# Design review: a nanobody against a bacterial HEPN domain-containing protein

The target is a HEPN domain-containing protein from bacteria.

Target sequence: MMPVEKRWLSFAEDDILTAKIALENKIYNQVCFHSQQAVEKLLKGFIEGCGQRAPRTHSLRDLMNICTRIDSSFCQFDSHATILDQYYIPTRYPDALPGMLDSGLPGKNDAKEALEMAQEIMDYIKSK

Starting nanobody, numbered sequentially along the chain: EVQLVESGGGLVEAGGSLRLSCVASGLDFSSYGMAWFRQVPGQEREFVSHITRYVDVEYYADSVKGRFTISRDNAKNAMYLQMNELKPDDTAVYYCAAFRRPSLLWGIEGAYDFWGQGTQVTVSS

A model of the two together, with the target as the first chain:
């Protein structure tokens, strides 16, 4: 049986792969959404790998605050969490798309930055 | 031992083009974000361009946007700066630099761990 943190990591890796494929196909909101999803799973996996129960939240800021209390080096990703939090599904508009900004669809640079940030956090957590 | 070696500098007339190269030994470019900085004697180093580690996000100083293009070839352990529409104000020593910090720090000179020796670019009017 795979440890719970390894299962979270596997799911996050699937999101990263999905984001890469979306980027190749210029579906930028999906890149951003799956980048947010990857980081959510990575942070939950870290928390549970440290023996705590990850909360049922989609807030990367909340998850990052928990990670930082466990290991203060996670504060280096505070801006990542803030930026990526905007790419979860907005609940304000019933027809909103995953990875959509309040100002509309993200562009190529937005998508590349989101994926870069998710990759950085994944590599960092894997080094732990 | 890490070494970054810049090449491709020289004298060029205003409006001309140059391509700078940076080749590394002792480190693997795929593990680093890479940048170009430039310096005029008596001034602080100025950020020019950065290319990120994982998905090649490109950042440019406002003064070079649209004229310069950064790229990398991880298989050759090399980074490039294509400089078009050169102006006398682009005259400087150009430095290659590498870091492994979060990419949001791309514009901060102090975040860079390794530096090349520099290559001179001179743009005549």
């Amino acid at each position: 049986m795979m440890p719970v943190e390894k299962r979270w990591l596997s799911f996050a890796e699937d999101d990263i792969l999905t984001a890469k494929i979306a980027l190749e196909n210029k579906i930028y909101n999906q890149v951003c959404f799956h980048s947010q999803q990857a980081v959510e799973k990575l942070l939950k996996g870290f928390i549970e790998g440290c023996g705590q129960r990850a909360p049922r939240t989609h807030s990367l800021r909340d998850l990052m605050n928990i990670c930082t209390r466990i290991d203060s080096s996670f504060c280096q990703f505070d801006s990542h969490a803030t930026i990526l939090d905007q790419y979860y599904i907005p609940t304000r508009y019933p027809d909103a798309l995953p990875g959509m900004l309040d100002s509309g669809l993200p562009g190529k640079n937005d998508a590349k930055e989101a994926l870069e940030m998710a990759q950085e956090i994944m590599d960092y957590i894997k080094s732990k | 031992e890490v070494q970054l070696v810049e090449s491709g500098g020289g004298l060029v007339e205003a409006g001309g083009s140059l391509r700078l190269s940076c080749v590394a030994s002792g480190l693997d470019f795929s593990s680093y974000g890479m940048a170009w900085f430039r310096q005029v004697p008596g001034q602080e180093r100025e950020f020019v361009s950065h290319i990120t580690r994982y998905v090649d996000v490109e950042y440019y100083a406002d003064s070079v946007k649209g004229r310069f293009t950064i790229s990398r070839d991880n298989a050759k352990n090399a980074m490039y700066l294509q400089m078009n529409e050169l102006k006398p104000d682009d005259t400087a020593v150009y430095y290659c630099a590498a870091f492994r910090r979060p990419s949001l720090l791309w514009g901060i000179e102090g975040a860079y761990d390794f530096w090349g020796q520099g290559t001179q670019v001179t743009v005549s009017s």

Structures and effects on binding alike come from computed models of the complex, and none has been measured.

## Step 1: p.Val57His

The binder's Val57, in CDR2, rests against the target's Lys112, Glu113 and Glu116. With histidine there, the nanobody is predicted to bind far worse, and the starting design remains the running best. No reliable complex emerges, perhaps because the larger, polar ring fits poorly where a compact valine sits.

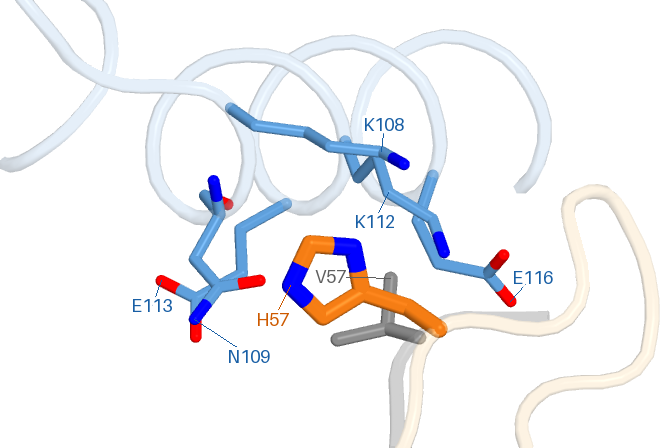
Close-up of p.Val57His overlaid on the earlier pose, with the old side chain gray, the new one orange, and target residues including Lys112, Glu113 and Glu116 blue. These views use one predicted model apiece and draw its polar contacts as dashes; the discussion ignores those that don't recur across predictions.

## Step 2: p.Asp56Leu

Asp56 in CDR2 hydrogen-bonds through its backbone to the target's Lys112. The leucine variant is predicted to bind better and becomes the running best. It keeps that bond and adds no contact. Removing a negative charge near a glutamate-rich helix may help, though the contacts alone do not explain the gain.

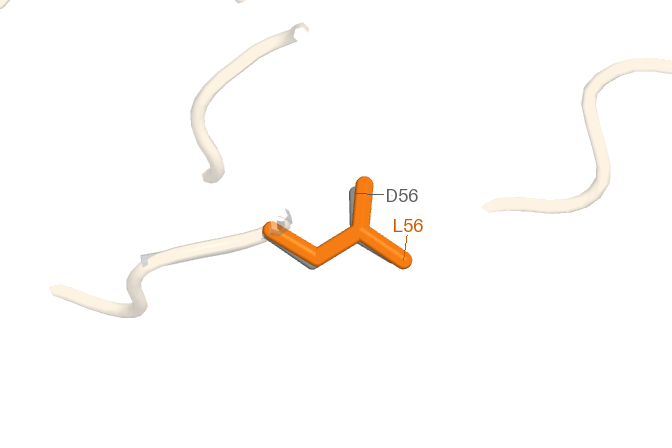
Close-up of p.Asp56Leu, with no target residue near enough to draw.

## Step 3: p.Pro102Gly

In CDR3, Pro102 lies against the target's Gln76 and His80. Glycine gives a design that is predicted to bind worse, so proline stays. Gly102 only grazes the target's His80 and Glu120. Losing the ring probably costs both packing surface and loop stiffness.

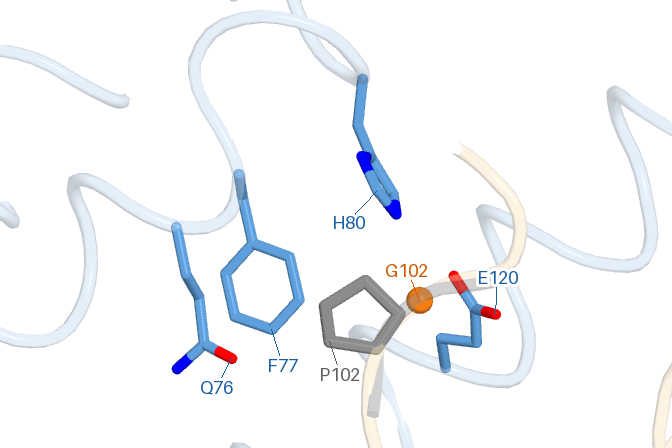
The p.Pro102Gly site beside target residues Gln76, Phe77, His80 and Glu120.

## Step 4: p.Arg53Lys, p.Tyr54Phe, p.Val55Gly and p.Tyr59Leu

All four mutations fall in CDR2. In the running best, Arg53 just brushes the target's Glu116 and Glu120. Tyr54 lies across target residues Glu116, Gln119, Glu120 and Asp123, hydrogen-bonding to the last, while Val55 covers the target's Lys112, Leu115 and Glu116. Both also bond to Glu116 through their backbones. The binder's Tyr59 touches and hydrogen-bonds to the target's Glu113.

The variant is predicted to bind far worse and is dropped. It has no dependable placement on the target. Losing two hydroxyls and the valine's packing could explain this, but the individual effects cannot be separated.

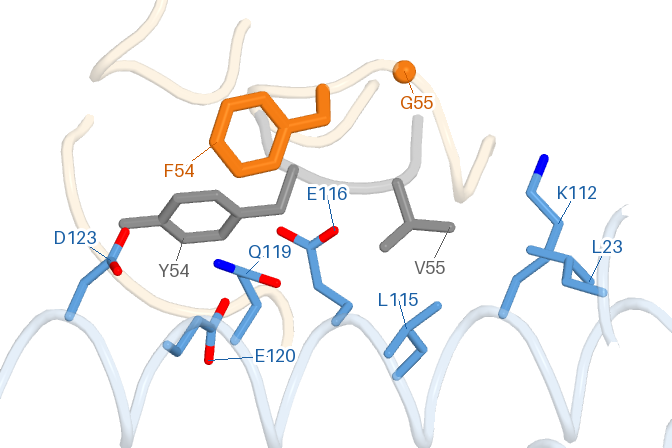
Overlay of p.Tyr54Phe and p.Val55Gly on the earlier pose, near target residues Lys112, Leu115, Glu116 and Asp123.

## Step 5: p.Arg53Leu, p.Tyr54Asn, p.Val55Thr and p.Ser103Lys

The binder's lightly engaged Arg53 and closely packed Tyr54 and Val55 change again. With them goes Ser103 in CDR3, whose backbone and side chain both hydrogen-bond to the target's Glu120.

This combination is predicted to bind far worse, leaving the running best unchanged. The model finds no convincing complex. Although lysine complements glutamate in charge, it may be too long to reproduce serine's bonding, and asparagine lacks tyrosine's broad ring.

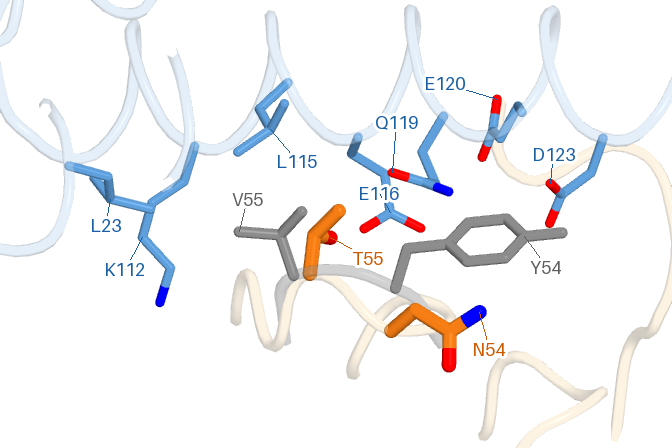
Overlay of p.Tyr54Asn and p.Val55Thr on the earlier pose, near target residues Leu115, Glu116, Gln119 and Asp123.

## Step 6: p.Val55Thr and p.Arg101Gly

The binder's Val55 sits against the target's Lys112, Leu115 and Glu116, whereas Arg101 in CDR3 makes no lasting contact. The double mutant is predicted to bind worse and is set aside.

Thr55 keeps its backbone bond and adds hydrogen bonds to Glu116 and the Lys112 backbone, but no longer packs against Glu116. The new bonds may not repay the cost of burying a hydroxyl, or glycine may loosen CDR3.

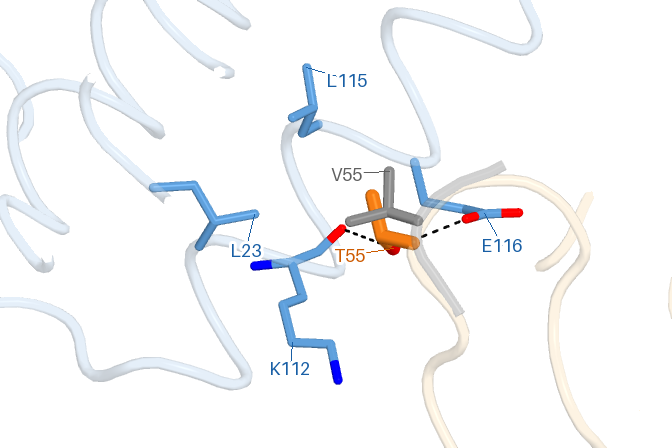
The p.Val55Thr site with target residues Leu23, Lys112, Leu115 and Glu116.

## Step 7: p.Phe99Leu and p.Glu109Pro

Neither Phe99 nor Glu109, both in CDR3, touches the target consistently. With both replaced, the nanobody is predicted to bind better, and the pair is carried forward.

The new residues also stay off the target, but the binder's Arg53 gains a salt bridge to the target's Glu120. An indirect effect through loop shape or reduced negative charge is plausible, and either mutation could be responsible.

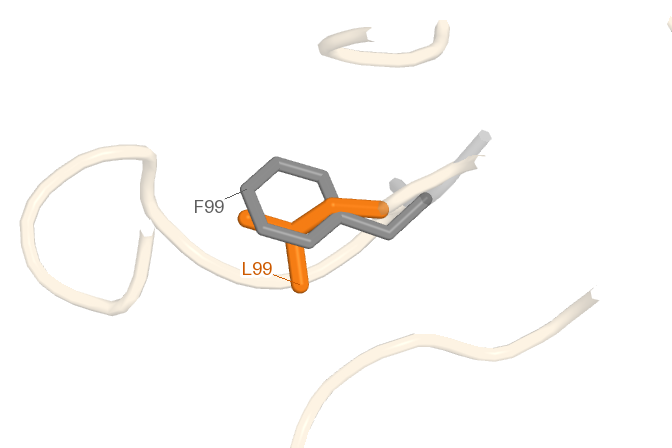
Close-up of p.Phe99Leu, with no target residue within drawing range.

## Step 8: p.Tyr54Thr

The binder's Tyr54 spans the target helix from Glu116 to Asp123 and hydrogen-bonds at both ends. Threonine in its place is predicted to bind far worse, so tyrosine is retained. The complex can no longer be modelled with confidence. A short side chain presumably can neither cover this stretch nor carry its hydroxyl out to Asp123.

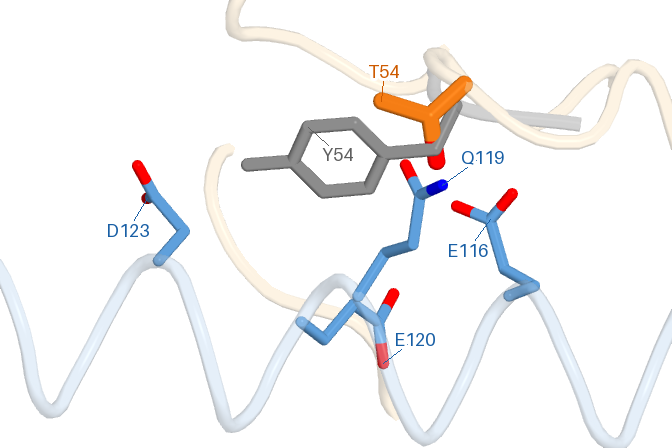
Overlay of p.Tyr54Thr on the earlier pose, with target residues Glu116, Gln119, Glu120 and Asp123.

## Step 9: p.Thr52Glu, p.Arg53Trp, p.Val55Ile and p.Ser103Thr

The binder's Thr52 touches and hydrogen-bonds to the target's Glu116, which the backbones of Arg53 and Val55 also hold. Arg53 and Ser103 of the binder both engage the target's Glu120.

The resulting design is predicted to bind far worse and is discarded. Its position on the target is uncertain. Placing a glutamate against Glu116 may cause repulsion, and the three other enlarged side chains may crowd the interface.

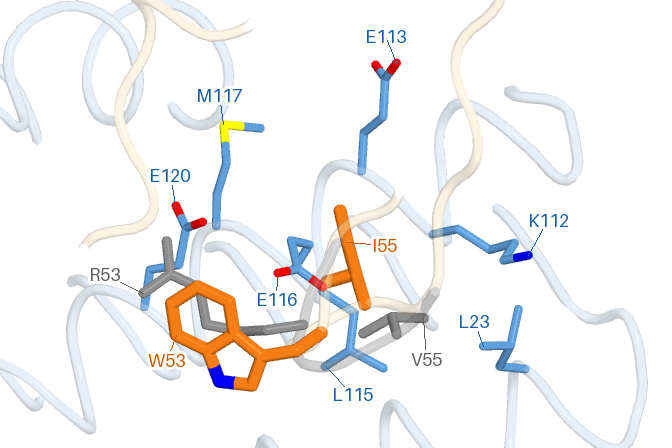
Overlay of p.Val55Ile and p.Arg53Trp on the earlier pose, near target residues Lys112, Leu115, Glu116 and Glu120.

## Step 10: p.Tyr54His, p.Leu56Lys, p.Pro102Val and p.Ser103Glu

In CDR2, Tyr54 reaches along the target helix to Asp123, and Leu56 makes a backbone bond to the target's Lys112. In CDR3, Pro102 meets the target's Gln76, Phe77 and His80, and Ser103 bonds to its Glu120.

Together the mutations are predicted to bind far worse, and none is kept. No trustworthy pose remains. Repulsion between the new Glu103 and the target's Glu120 is one possible cause among several.

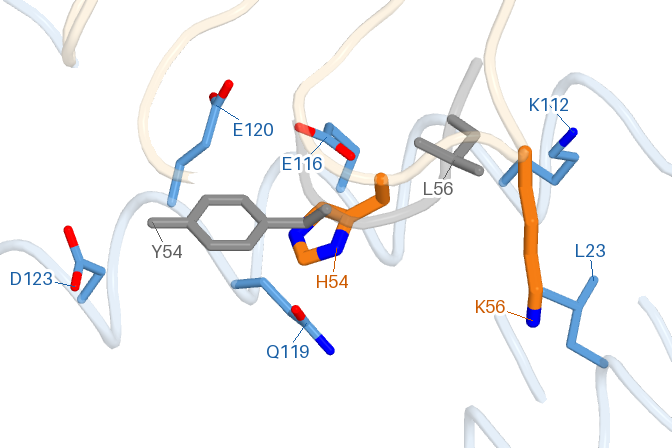
Overlay of p.Tyr54His and p.Leu56Lys on the earlier pose, near target residues Lys112, Glu116, Glu120 and Asp123.

## Step 11: p.Trp106Tyr

Trp106 in CDR3 has no persistent contact with the target. The tyrosine variant is predicted to bind better and takes over as the running best. Tyr106 likewise stays clear, and the salt bridge from the binder's Arg53 to the target's Glu120 disappears. The contacts do not explain the gain, but they suggest that this bridge is dispensable.

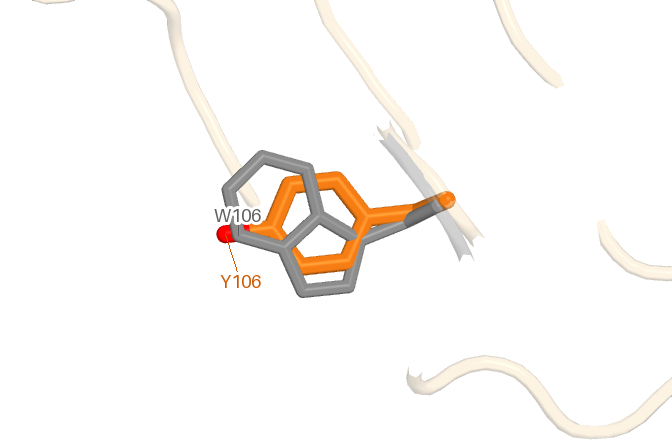
Close-up of p.Trp106Tyr, with no target residue close enough to show.

## Step 12: p.Tyr54Gly

This mutation removes the CDR2 ring that covers the target's Glu116, Gln119, Glu120 and Asp123. Without it, the nanobody is predicted to bind far worse, and Tyr54 stays. As with threonine, no reliable complex forms in the model, supporting the view that this side chain is an anchor.

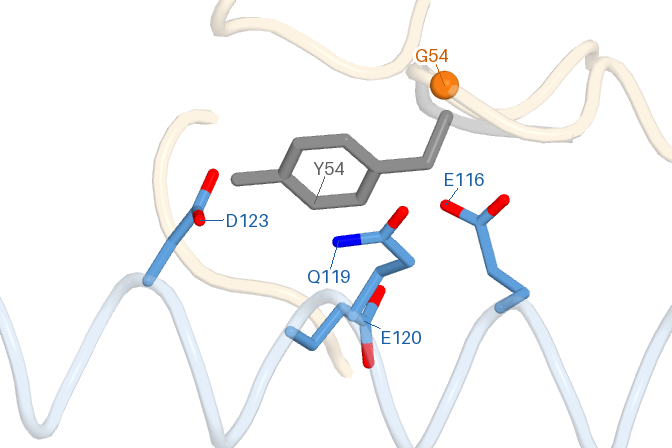
Overlay of p.Tyr54Gly on the earlier pose, with target residues Glu116, Gln119, Glu120 and Asp123.

## Step 13: p.Ser103Gly

The binder's Ser103 holds the target's Glu120 through both backbone and hydroxyl. The glycine variant is predicted to bind worse and is not adopted.

Gly103 only skims the target's His80 and Glu120. The binder's Pro102 and Leu104 lose their packing against His80, while Glu120 gains packing from Pro102 and a salt bridge from Arg53. Serine's bonds therefore seem to position the surrounding loop.

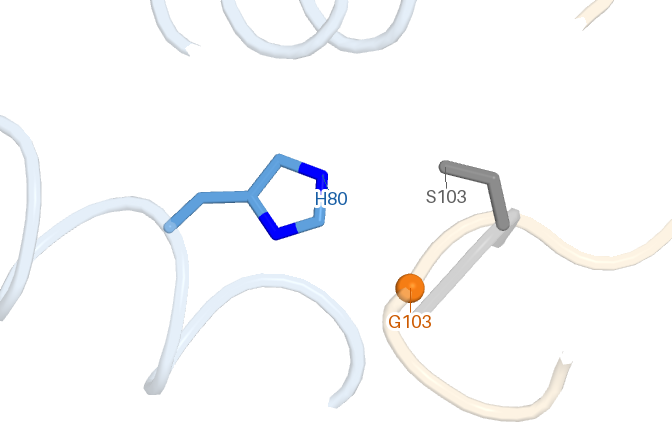
The p.Ser103Gly site near target residue His80, with the old binder overlaid on the new pose.

## Step 14: p.Tyr59Phe

Tyr59 in CDR2 leans on the target's Glu113 and hydrogen-bonds to it. Phenylalanine lacks only the hydroxyl, yet the variant is predicted to bind far worse, so tyrosine remains. The ring still touches Glu113, which points to the missing hydrogen bond as the likely cause.

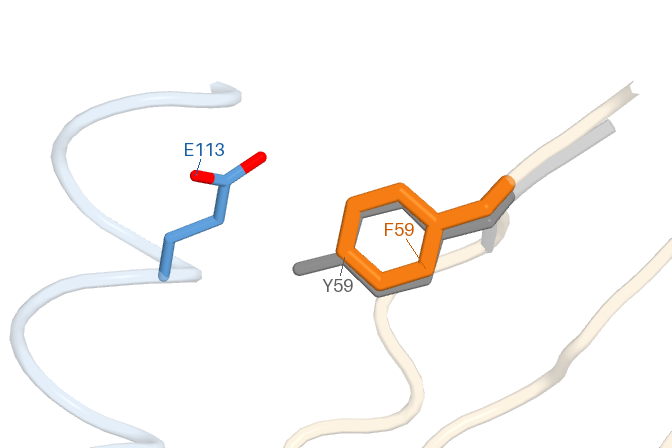
The p.Tyr59Phe site beside target residue Glu113.

## Step 15: p.Arg53Lys, p.Leu56Gly, p.Val57Thr and p.Arg101Thr

The binder's Arg53 and Leu56 make backbone bonds to the target's Glu116 and Lys112, respectively. Val57 rests on the target's Lys112 and Glu113, and Arg101 in CDR3 has no stable contact.

This design is predicted to bind far worse, and the running best stands. With no credible pose, the cause is unclear, though a more flexible, less hydrophobic CDR2 may contribute.

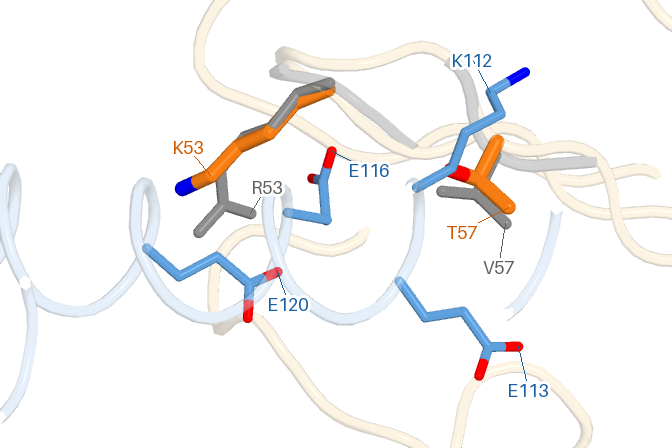
Overlay of p.Val57Thr and p.Arg53Lys on the earlier pose, with target residues Lys112, Glu113, Glu116 and Glu120.

## Step 16: p.Leu56Gly and p.Arg101Gly

The binder's Leu56 bonds to the target's Lys112 through its backbone, while Arg101 stays off the interface. With glycine at both positions, the nanobody is predicted to bind far worse, and the pair is dropped.

Gly56 only brushes the target's Lys112 and Glu116, and the binder's Pro102 loses its packing against the target's His80. Added flexibility may unsettle both loops, although neither mutation is tested alone.

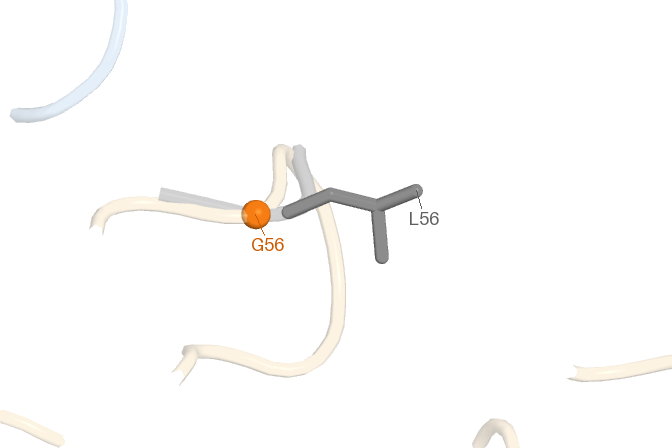
Close-up of p.Leu56Gly, with no target residue near enough to appear.

## Step 17: p.Asp28Ile, p.Val55Thr, p.Arg101Gly and p.Gly110Asp

Asp28 in CDR1 and Arg101 and Gly110 in CDR3 have no regular target contact. Val55 in CDR2 packs against the target's Lys112, Leu115 and Glu116. The variant is predicted to bind better, and all four mutations enter the running best.

Thr55 makes the same contacts as in step 6, and the other new residues stay off the target. The binder's Tyr59 loses its packing against the target's Glu113 but keeps the hydrogen bond. Since p.Val55Thr with p.Arg101Gly is unfavorable in step 6, the reversal presumably involves the mutations at 28 and 110 or those adopted in between. The contacts do not reveal which.

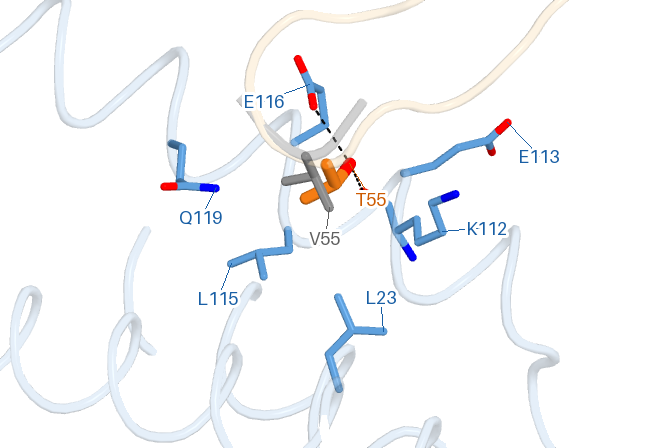
The p.Val55Thr site among target residues including Lys112, Glu113, Leu115 and Glu116.

## What this target wants from a binder

The best design overall comes from step 17 and is predicted to bind far better than the start, with a confidently modelled interface. It carries p.Asp28Ile, p.Val55Thr, p.Asp56Leu, p.Phe99Leu, p.Arg101Gly, p.Trp106Tyr, p.Glu109Pro and p.Gly110Asp.

Final sequence: EVQLVESGGGLVEAGGSLRLSCVASGLIFSSYGMAWFRQVPGQEREFVSHITRYTLVEYYADSVKGRFTISRDNAKNAMYLQMNELKPDDTAVYYCAALRGPSLLYGIPDAYDFWGQGTQVTVSS

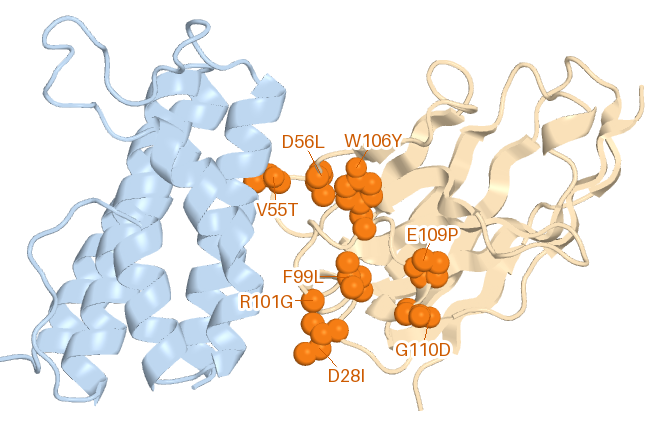
The whole final complex, with the target pale blue, the binder pale orange and side chains that differ from the start as orange spheres.

The predictions favor neutral hydrogen-bond donors facing the target's acidic helix. The binder's Tyr59, Thr52, Ser103 and Tyr54 meet the target's Glu113, Glu116, Glu120 and Asp123, respectively. Single mutations argue most strongly for tyrosine at 54 and 59, and also support serine at 103. Thr52 is never changed alone, and a salt bridge from Arg53 appears optional.

They also favor a CDR2 whose backbone stays bonded to the target's Lys112 and Glu116, with valine or, depending on context, threonine at 55, leucine at 56 and a compact valine at 57. In CDR3, Pro102 and the unvaried Leu104 supply nonpolar packing around the target's His80.

The models disfavor histidine at 57, phenylalanine at 59, small residues at 54 and glycine at 102 or 103. Every variant that changes several contacting residues at once is predicted to bind far worse. The predicted gains come mostly with mutations at or beyond the edge of the interface, while its central hydrogen bonds stay intact.